User: A phenylalanine stands out on one helix of this site, with arginines nearby. The target is a PBP domain-containing protein from Gammaproteobacteria.

Target: MVGHADLPAEALAAHSARAIFAMRQRSWPDGQAARVFVLPDDHPVHVEFTKAVLGVFPHQLRLAWDRQIFSGSGQAPQRVNSESEMVERVASTPGAVGYATRGAINARVRIIPVE

Starting minibinder: MSREELEEELTFKKKRLFRALDVIFDATDIVFARAGEDSEELRRNKRTLRELDKIEYEQIQEVEEVKRQIRAQ

Backbone model:
Amino acid sequence: MVGHADLPAEALAAHSARAIFAMRQRSWPDGQAARVFVLPDDHPVHVEFTKAVLGVFPHQLRLAWDRQIFSGSGQAPQRVNSESEMVERVASTPGAVGYATRGAINARVRIIPVE
Amino acid sequence: MSREELEEELTFKKKRLFRALDVIFDATDIVFARAGEDSEELRRNKRTLRELDKIEYEQIQEVEEVKRQIRAQ
């Protein structure tokens, strides 16, 4: 998981990462808005992150976003088209969180371990 | 069924599907909290999660069937 430099470097519990990426939790503990970025549903990095890190299938994550839209209480995460765009958007957006493979990560973003 | 009745049915089935999804997320939290255990409780929790996935699949099919009927109007 990668985050904007203003986020704490401390590990995030898996259930918290799941809630944030499902748009079920829309703020960090300090009250700052969480800005979630995702790759397309069928992108291999998205599939791997959703399954290995969040513990859910990509369709379940999509349904969680659909639920927020259906109830009028939220919206889907912002979509990026590549890992390069992911890193750029996370680096430039306060409170932002996303994911990328190590080969795409640079010093402009913070690596946040998920435990 | 009239179009109005189908749209009400669609809303009902979507709400039920979203409740099942909430239960799946809660069950996922339990399995992750027990990750690394070699226990009958963890195996039971994983079995429960698999049953919830089956229920979700069935409810997805029910929603898609109502959508098909609405499109056929």

How does the binder sit?

Reply: Its first helix runs from the target's Phe70 to the target's Arg18, and its second lies by the target's His59 and Gln60. All structures and rankings here come from computation, with no affinity measured. Each trial changes the working design, the best binder so far.

User: The binder's Asp22 forms a salt bridge with the target's Arg67. What does D22M do?

Reply: It ranks far worse, with no reliable placement on the target. Methionine cannot pair with arginine's positive charge, which probably explains the loss.

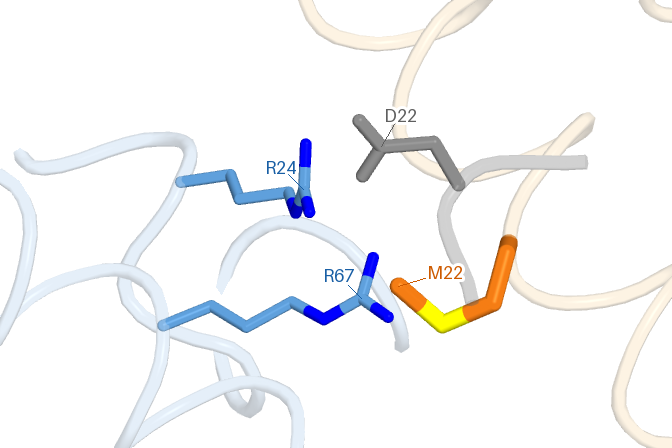
D22M near the target's Arg24 and Arg67, with the old side chain gray, the new one orange and target residues blue. Here and below, any dashes link polar atoms that lie close in one sampled model; the discussion ignores those that don't recur across predictions.

User: The binder's Phe18 rests against the target's Asp66, Arg67 and Phe70, while its Asp29 pairs with the target's Arg18. What about F18Q with D29Q?

Reply: The pair is predicted to weaken binding greatly, and the pose becomes uncertain. An aromatic ring and a charge disappear together, so either could be responsible.

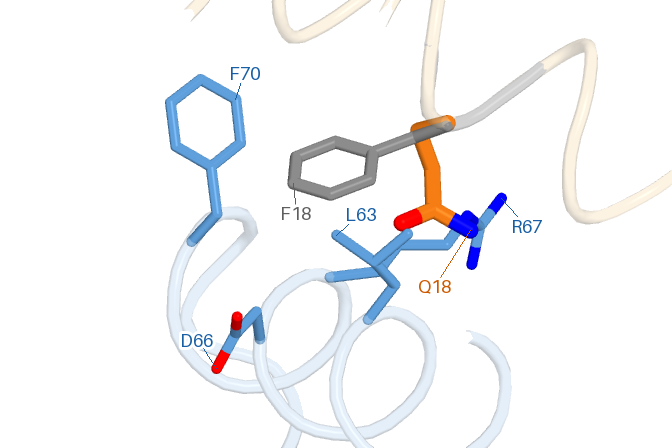
F18Q, overlaid on the earlier pose, with the target's Asp66, Arg67 and Phe70.

User: Next are L21H and F25Y. The binder's Leu21 touches the target's Gln60, Leu63 and Ala64, and its Phe25 touches the target's Arg18, Ala22, Arg24, Val56 and Ala64.

Reply: This ranks far worse, without a dependable pose. Both changes bring polar atoms into a largely nonpolar patch, where burying them may be costly.

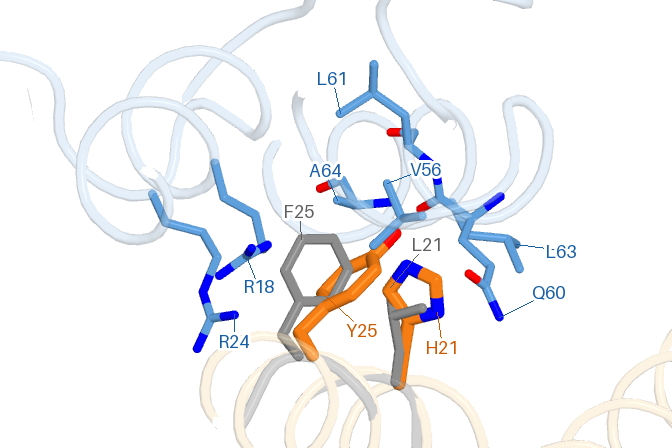
F25Y and L21H, overlaid on the earlier pose, near the target's Val56, Leu63 and Ala64.

User: And F25V with F32L? Phe25 occupies that same patch, and the binder's Phe32 lies against the target's Ala14 and Gly55.

Reply: Predicted binding weakens sharply, and no clear pose emerges. Valine may be too small to fill the patch, though its effect cannot be separated from leucine's.

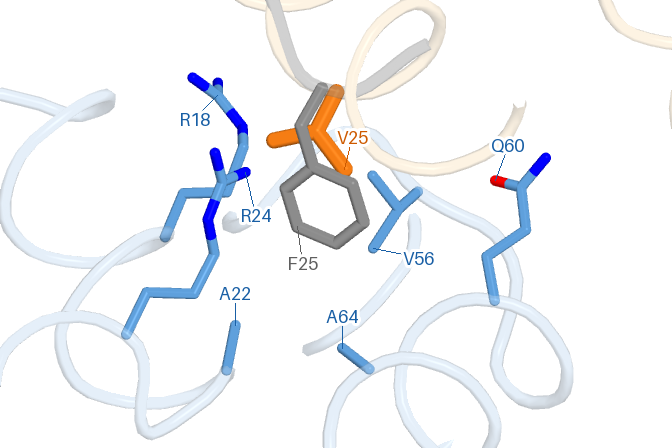
F25V, overlaid on the earlier pose, among the target's Arg18, Ala22, Arg24 and Val56.

User: What does L21R do alone, where leucine meets the target's Gln60, Leu63 and Ala64?

Reply: The design ranks far worse and cannot be placed with confidence. A long, charged side chain probably fits poorly against the target's leucine and alanine.

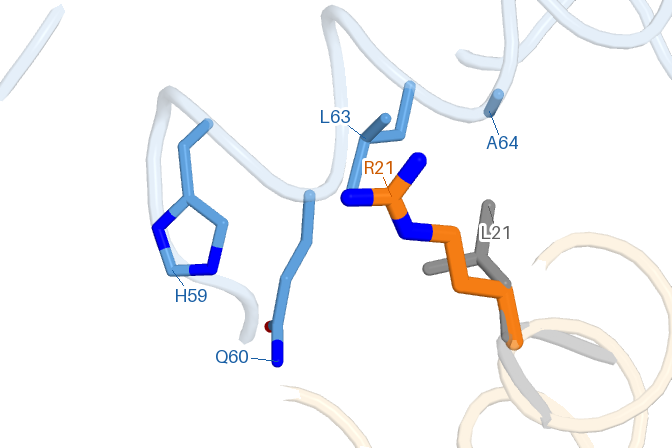
L21R, overlaid on the earlier pose, by the target's Gln60, Leu63 and Ala64.

User: How about E8A with F32E? The binder's Glu8 has no lasting contact, and its Phe32 touches the target's Ala14 and Gly55.

Reply: This ranks better, and both changes enter the working design. The binder's Glu32 forms a salt bridge with the target's Arg18, while its Thr28 loses touch with the target's Gly55. Ala8 makes no steady contact either. The added charge pair is a plausible cause, but neither change is tested alone.

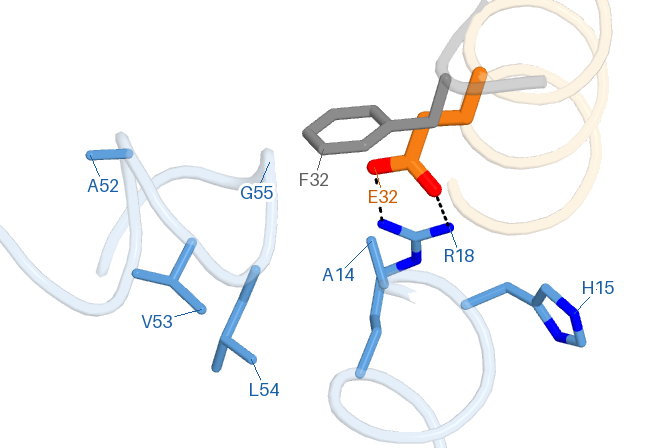
F32E near the target's Ala14, Arg18 and Gly55.

User: The binder's Asp22 both leans on the target's Arg67 and pairs with its charge. What happens with D22N?

Reply: It is predicted to weaken binding greatly. Asn22 still touches that arginine, but the salt bridge goes, as does the contact between the binder's Lys14 and the target's Phe70. Asparagine is nearly aspartate's shape, so this and D22M both suggest that the charge matters.

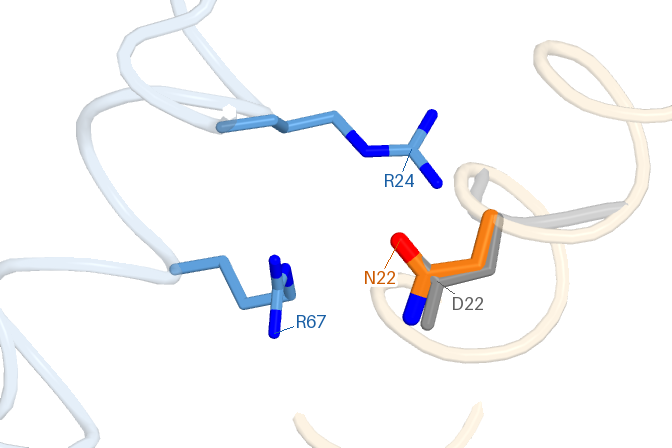
D22N beside the target's Arg24 and Arg67.

User: On the binder's second helix, Asp53 hydrogen-bonds to the target's Gln60. What about D53W?

Reply: The change is predicted to strengthen binding and joins the working design. Trp53 gives up the hydrogen bond and settles against Phe57 in a target loop. Covering that ring probably gains more than the polar contact provides.

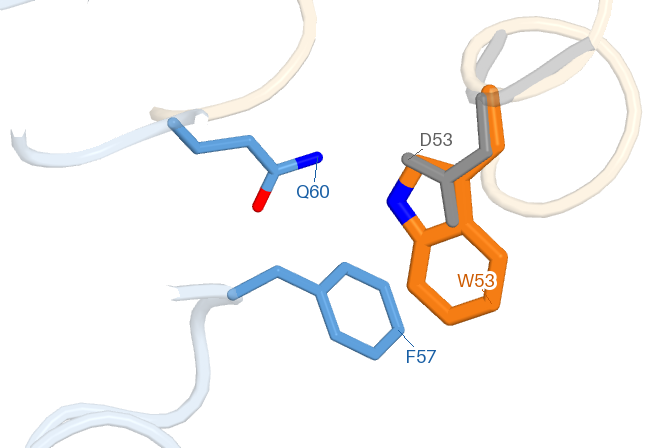
D53W with the target's Phe57 and Gln60.

User: The binder's Phe25 now contacts the target's Arg18, Ala22, Arg24 and Val56. How does F25W fare?

Reply: It ranks far worse. Trp25 keeps the target's Arg18 and Ala22 and reaches Ala64, but loses Arg24 and Val56. The larger ring seems to sit differently, suggesting a space closely matched to phenylalanine.

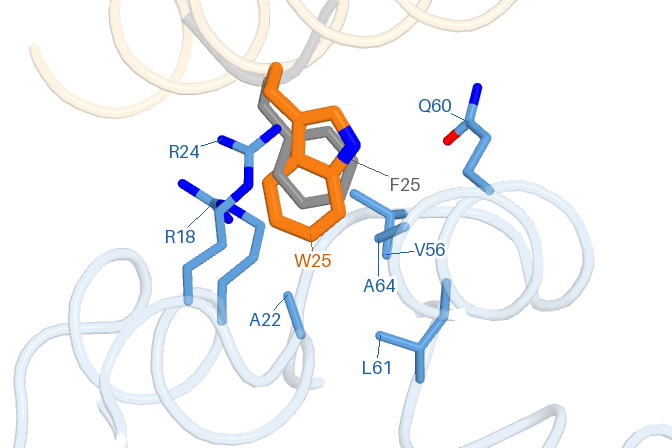
F25W among the target's Arg18, Ala22, Arg24, Val56 and Ala64.

User: Take T11D with L42A. The binder's Thr11 only grazes the target's Phe70, and its Leu42 has no regular contact.

Reply: The ranking hardly moves, so the working design stays. Asp11 still just brushes that ring and Ala42 remains off the interface, so there is probably little to gain or lose.

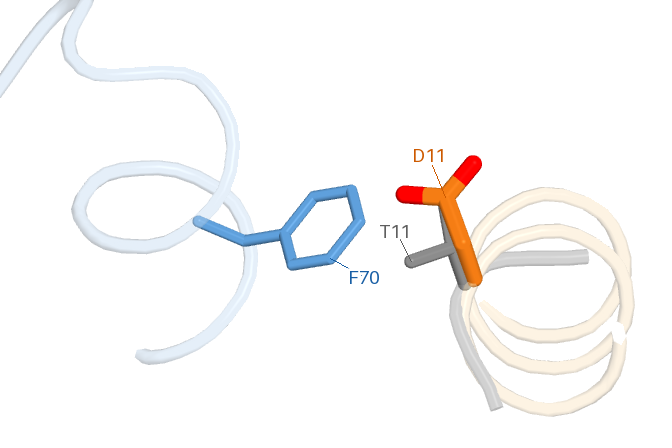
T11D near the target's Phe70.

User: The binder's Lys15 lies against the target's Phe70. And K15R?

Reply: It ranks about the same and is not kept. Arg15 touches the same ring, presumably because both residues offer a long chain with a positive tip.

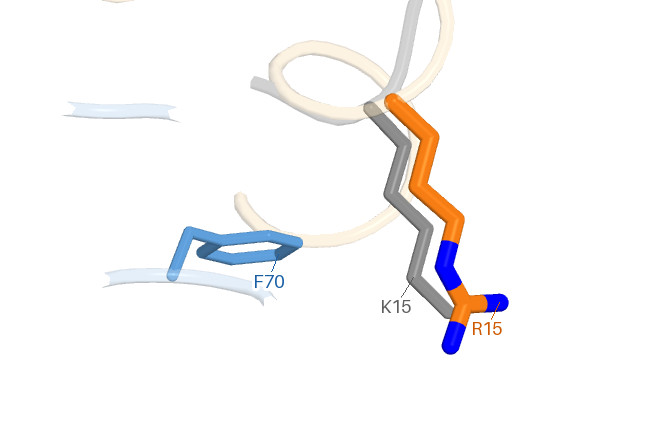
K15R beside the target's Phe70.

User: What of K54A, where the binder's lysine makes no steady contact?

Reply: Predicted binding is essentially unchanged, and the lysine stays. Alanine does not engage the target either, which likely accounts for it.

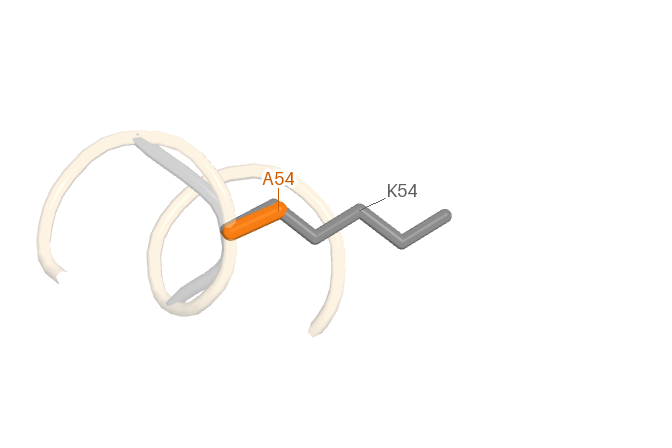
K54A, with no target residue close enough to draw.

User: Now F18V with D29Q. The binder's Phe18 meets the target's Asp66, Arg67 and Phe70, and its Asp29 bridges to the target's Arg18.

Reply: The variant ranks far worse, with no trustworthy pose. Valine is nonpolar but may lack the ring's reach. Since the salt bridge is again removed too, the cause remains unresolved.

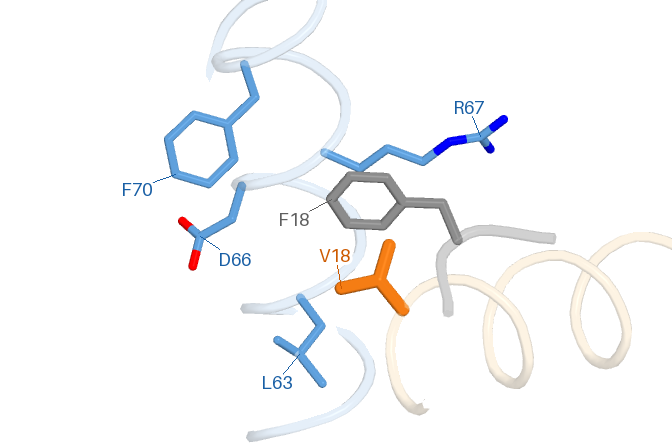
F18V by the target's Leu63, Asp66, Arg67 and Phe70.

User: What about K15L with T28W? The binder's Lys15 touches the target's Phe70, and its Thr28 touches the target's Arg18.

Reply: A large weakening of binding is predicted, and the placement becomes unclear. Tryptophan might crowd the target's arginine, or leucine might suit the ring less than a positive residue does.

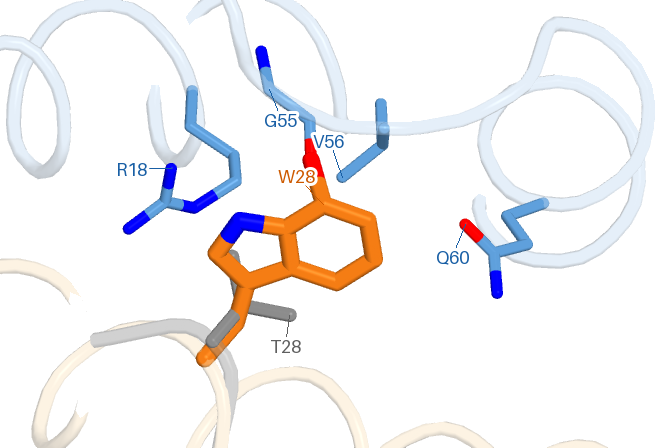
T28W near the target's Arg18, Gly55 and Val56.

User: The binder's Asp26 only brushes the target's Arg24. What does D26A do?

Reply: It ranks about level, leaving the working design as it is. Ala26 loses that faint contact, which apparently contributes little.

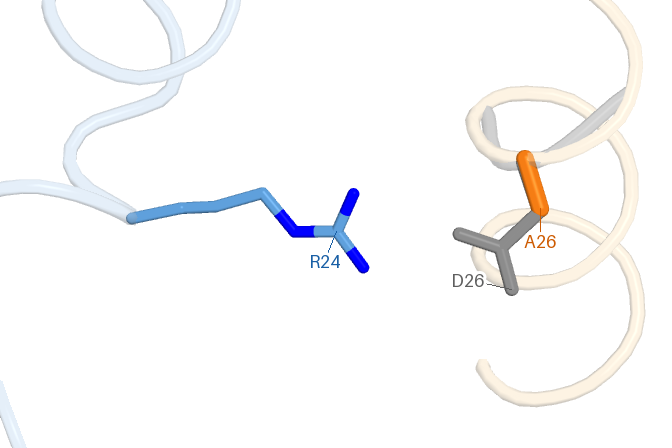
D26A near the target's Arg24.

User: And L17K with D29P? The binder's Leu17 rests on the target's Leu63, and its Asp29 pairs with the target's Arg18.

Reply: Together they rank far worse, yielding no reliable pose. Proline removes the charge and may distort the helix, while lysine puts a charge beside a nonpolar residue. Either could contribute.

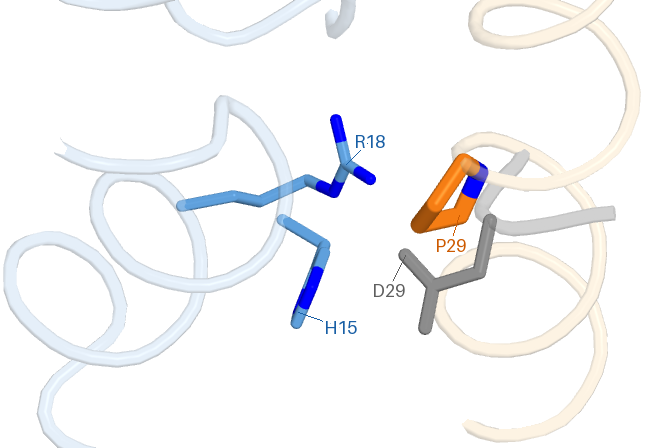
D29P, overlaid on the earlier pose, by the target's His15 and Arg18.

User: Consider L21Q with I60L. The binder's Leu21 touches the target's Gln60, Leu63 and Ala64, and its Ile60 also meets that Leu63.

Reply: Binding is predicted to weaken greatly. The binder's Gln21 hydrogen-bonds to the backbone of the target's Gln60 and Ala64 and still touches Leu63 and Ala64. The binder's Leu60 leaves the target's Leu63 and just grazes His59. The new bonds apparently do not repay the poorer nonpolar fit, though neither change is isolated.

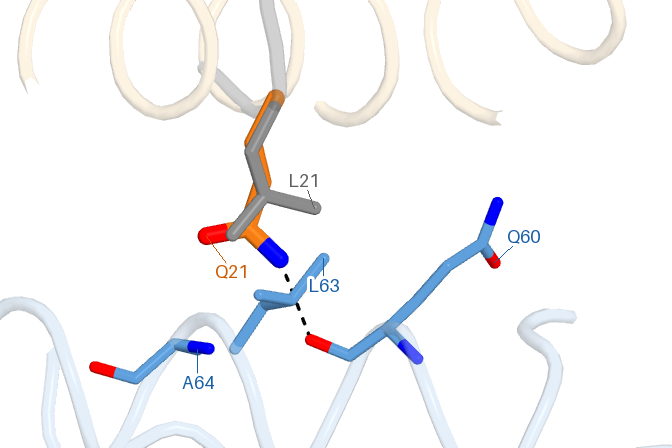
L21Q with the target's Gln60, Leu63 and Ala64.

User: How do F18L and D26E fare? The binder's Phe18 spans the target's Asp66, Arg67 and Phe70, and its Asp26 skims the target's Arg24.

Reply: They rank far worse. The binder's Leu18 keeps only the target's Arg67, and Glu26 has no steady partner. The binder's Lys14 and Lys15 also lose the target's Phe70, and its Ile60 loses the target's Leu63. Since position 26 tolerates alanine, the missing ring is the likelier cause, though unproven.

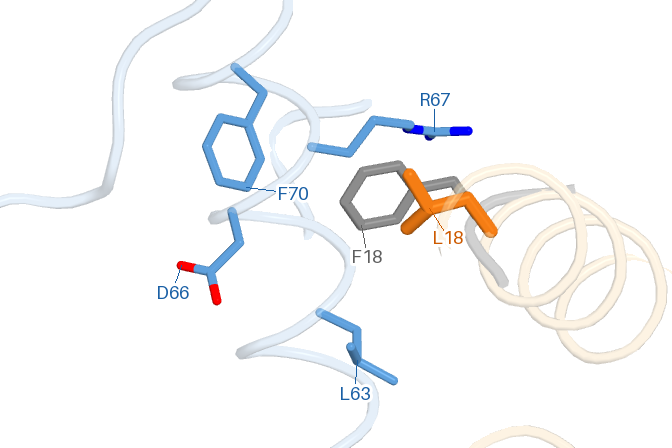
F18L by the target's Leu63, Asp66, Arg67 and Phe70.

User: Which design comes out best?

Reply: The one carrying E8A, F32E and D53W ranks far better than the start and has a confidently predicted interface.

Final design: MSREELEAELTFKKKRLFRALDVIFDATDIVEARAGEDSEELRRNKRTLRELWKIEYEQIQEVEEVKRQIRAQ

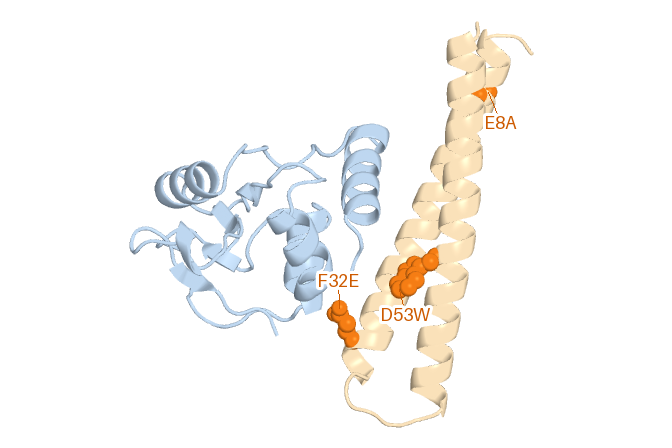
The final complex, with the target pale blue, the binder pale orange and the changed side chains as orange spheres.

User: What does this target want from a binder?

Reply: The predictions favor a nonpolar center with well-placed acids beside it. On the binder, that means Leu21 against the target's Leu63 and Ala64, Phe25 against the target's Ala22 and Val56, and a negative Asp22 facing the target's Arg67. Trp53 adds a favorable contact with the target's Phe57.

Evidence from paired changes also favors the binder's Phe18 by the target's Phe70, and its Asp29 and Glu32 by the target's Arg18. Binder position 15 accepts lysine or arginine, and positions 11, 26, 42 and 54 tolerate the changes tried.

The predictions argue against neutralizing binder position 22, putting polar or charged residues at 21, or resizing the ring at 25. Less certainly, they also disfavor losing the ring at 18 or the acid at 29.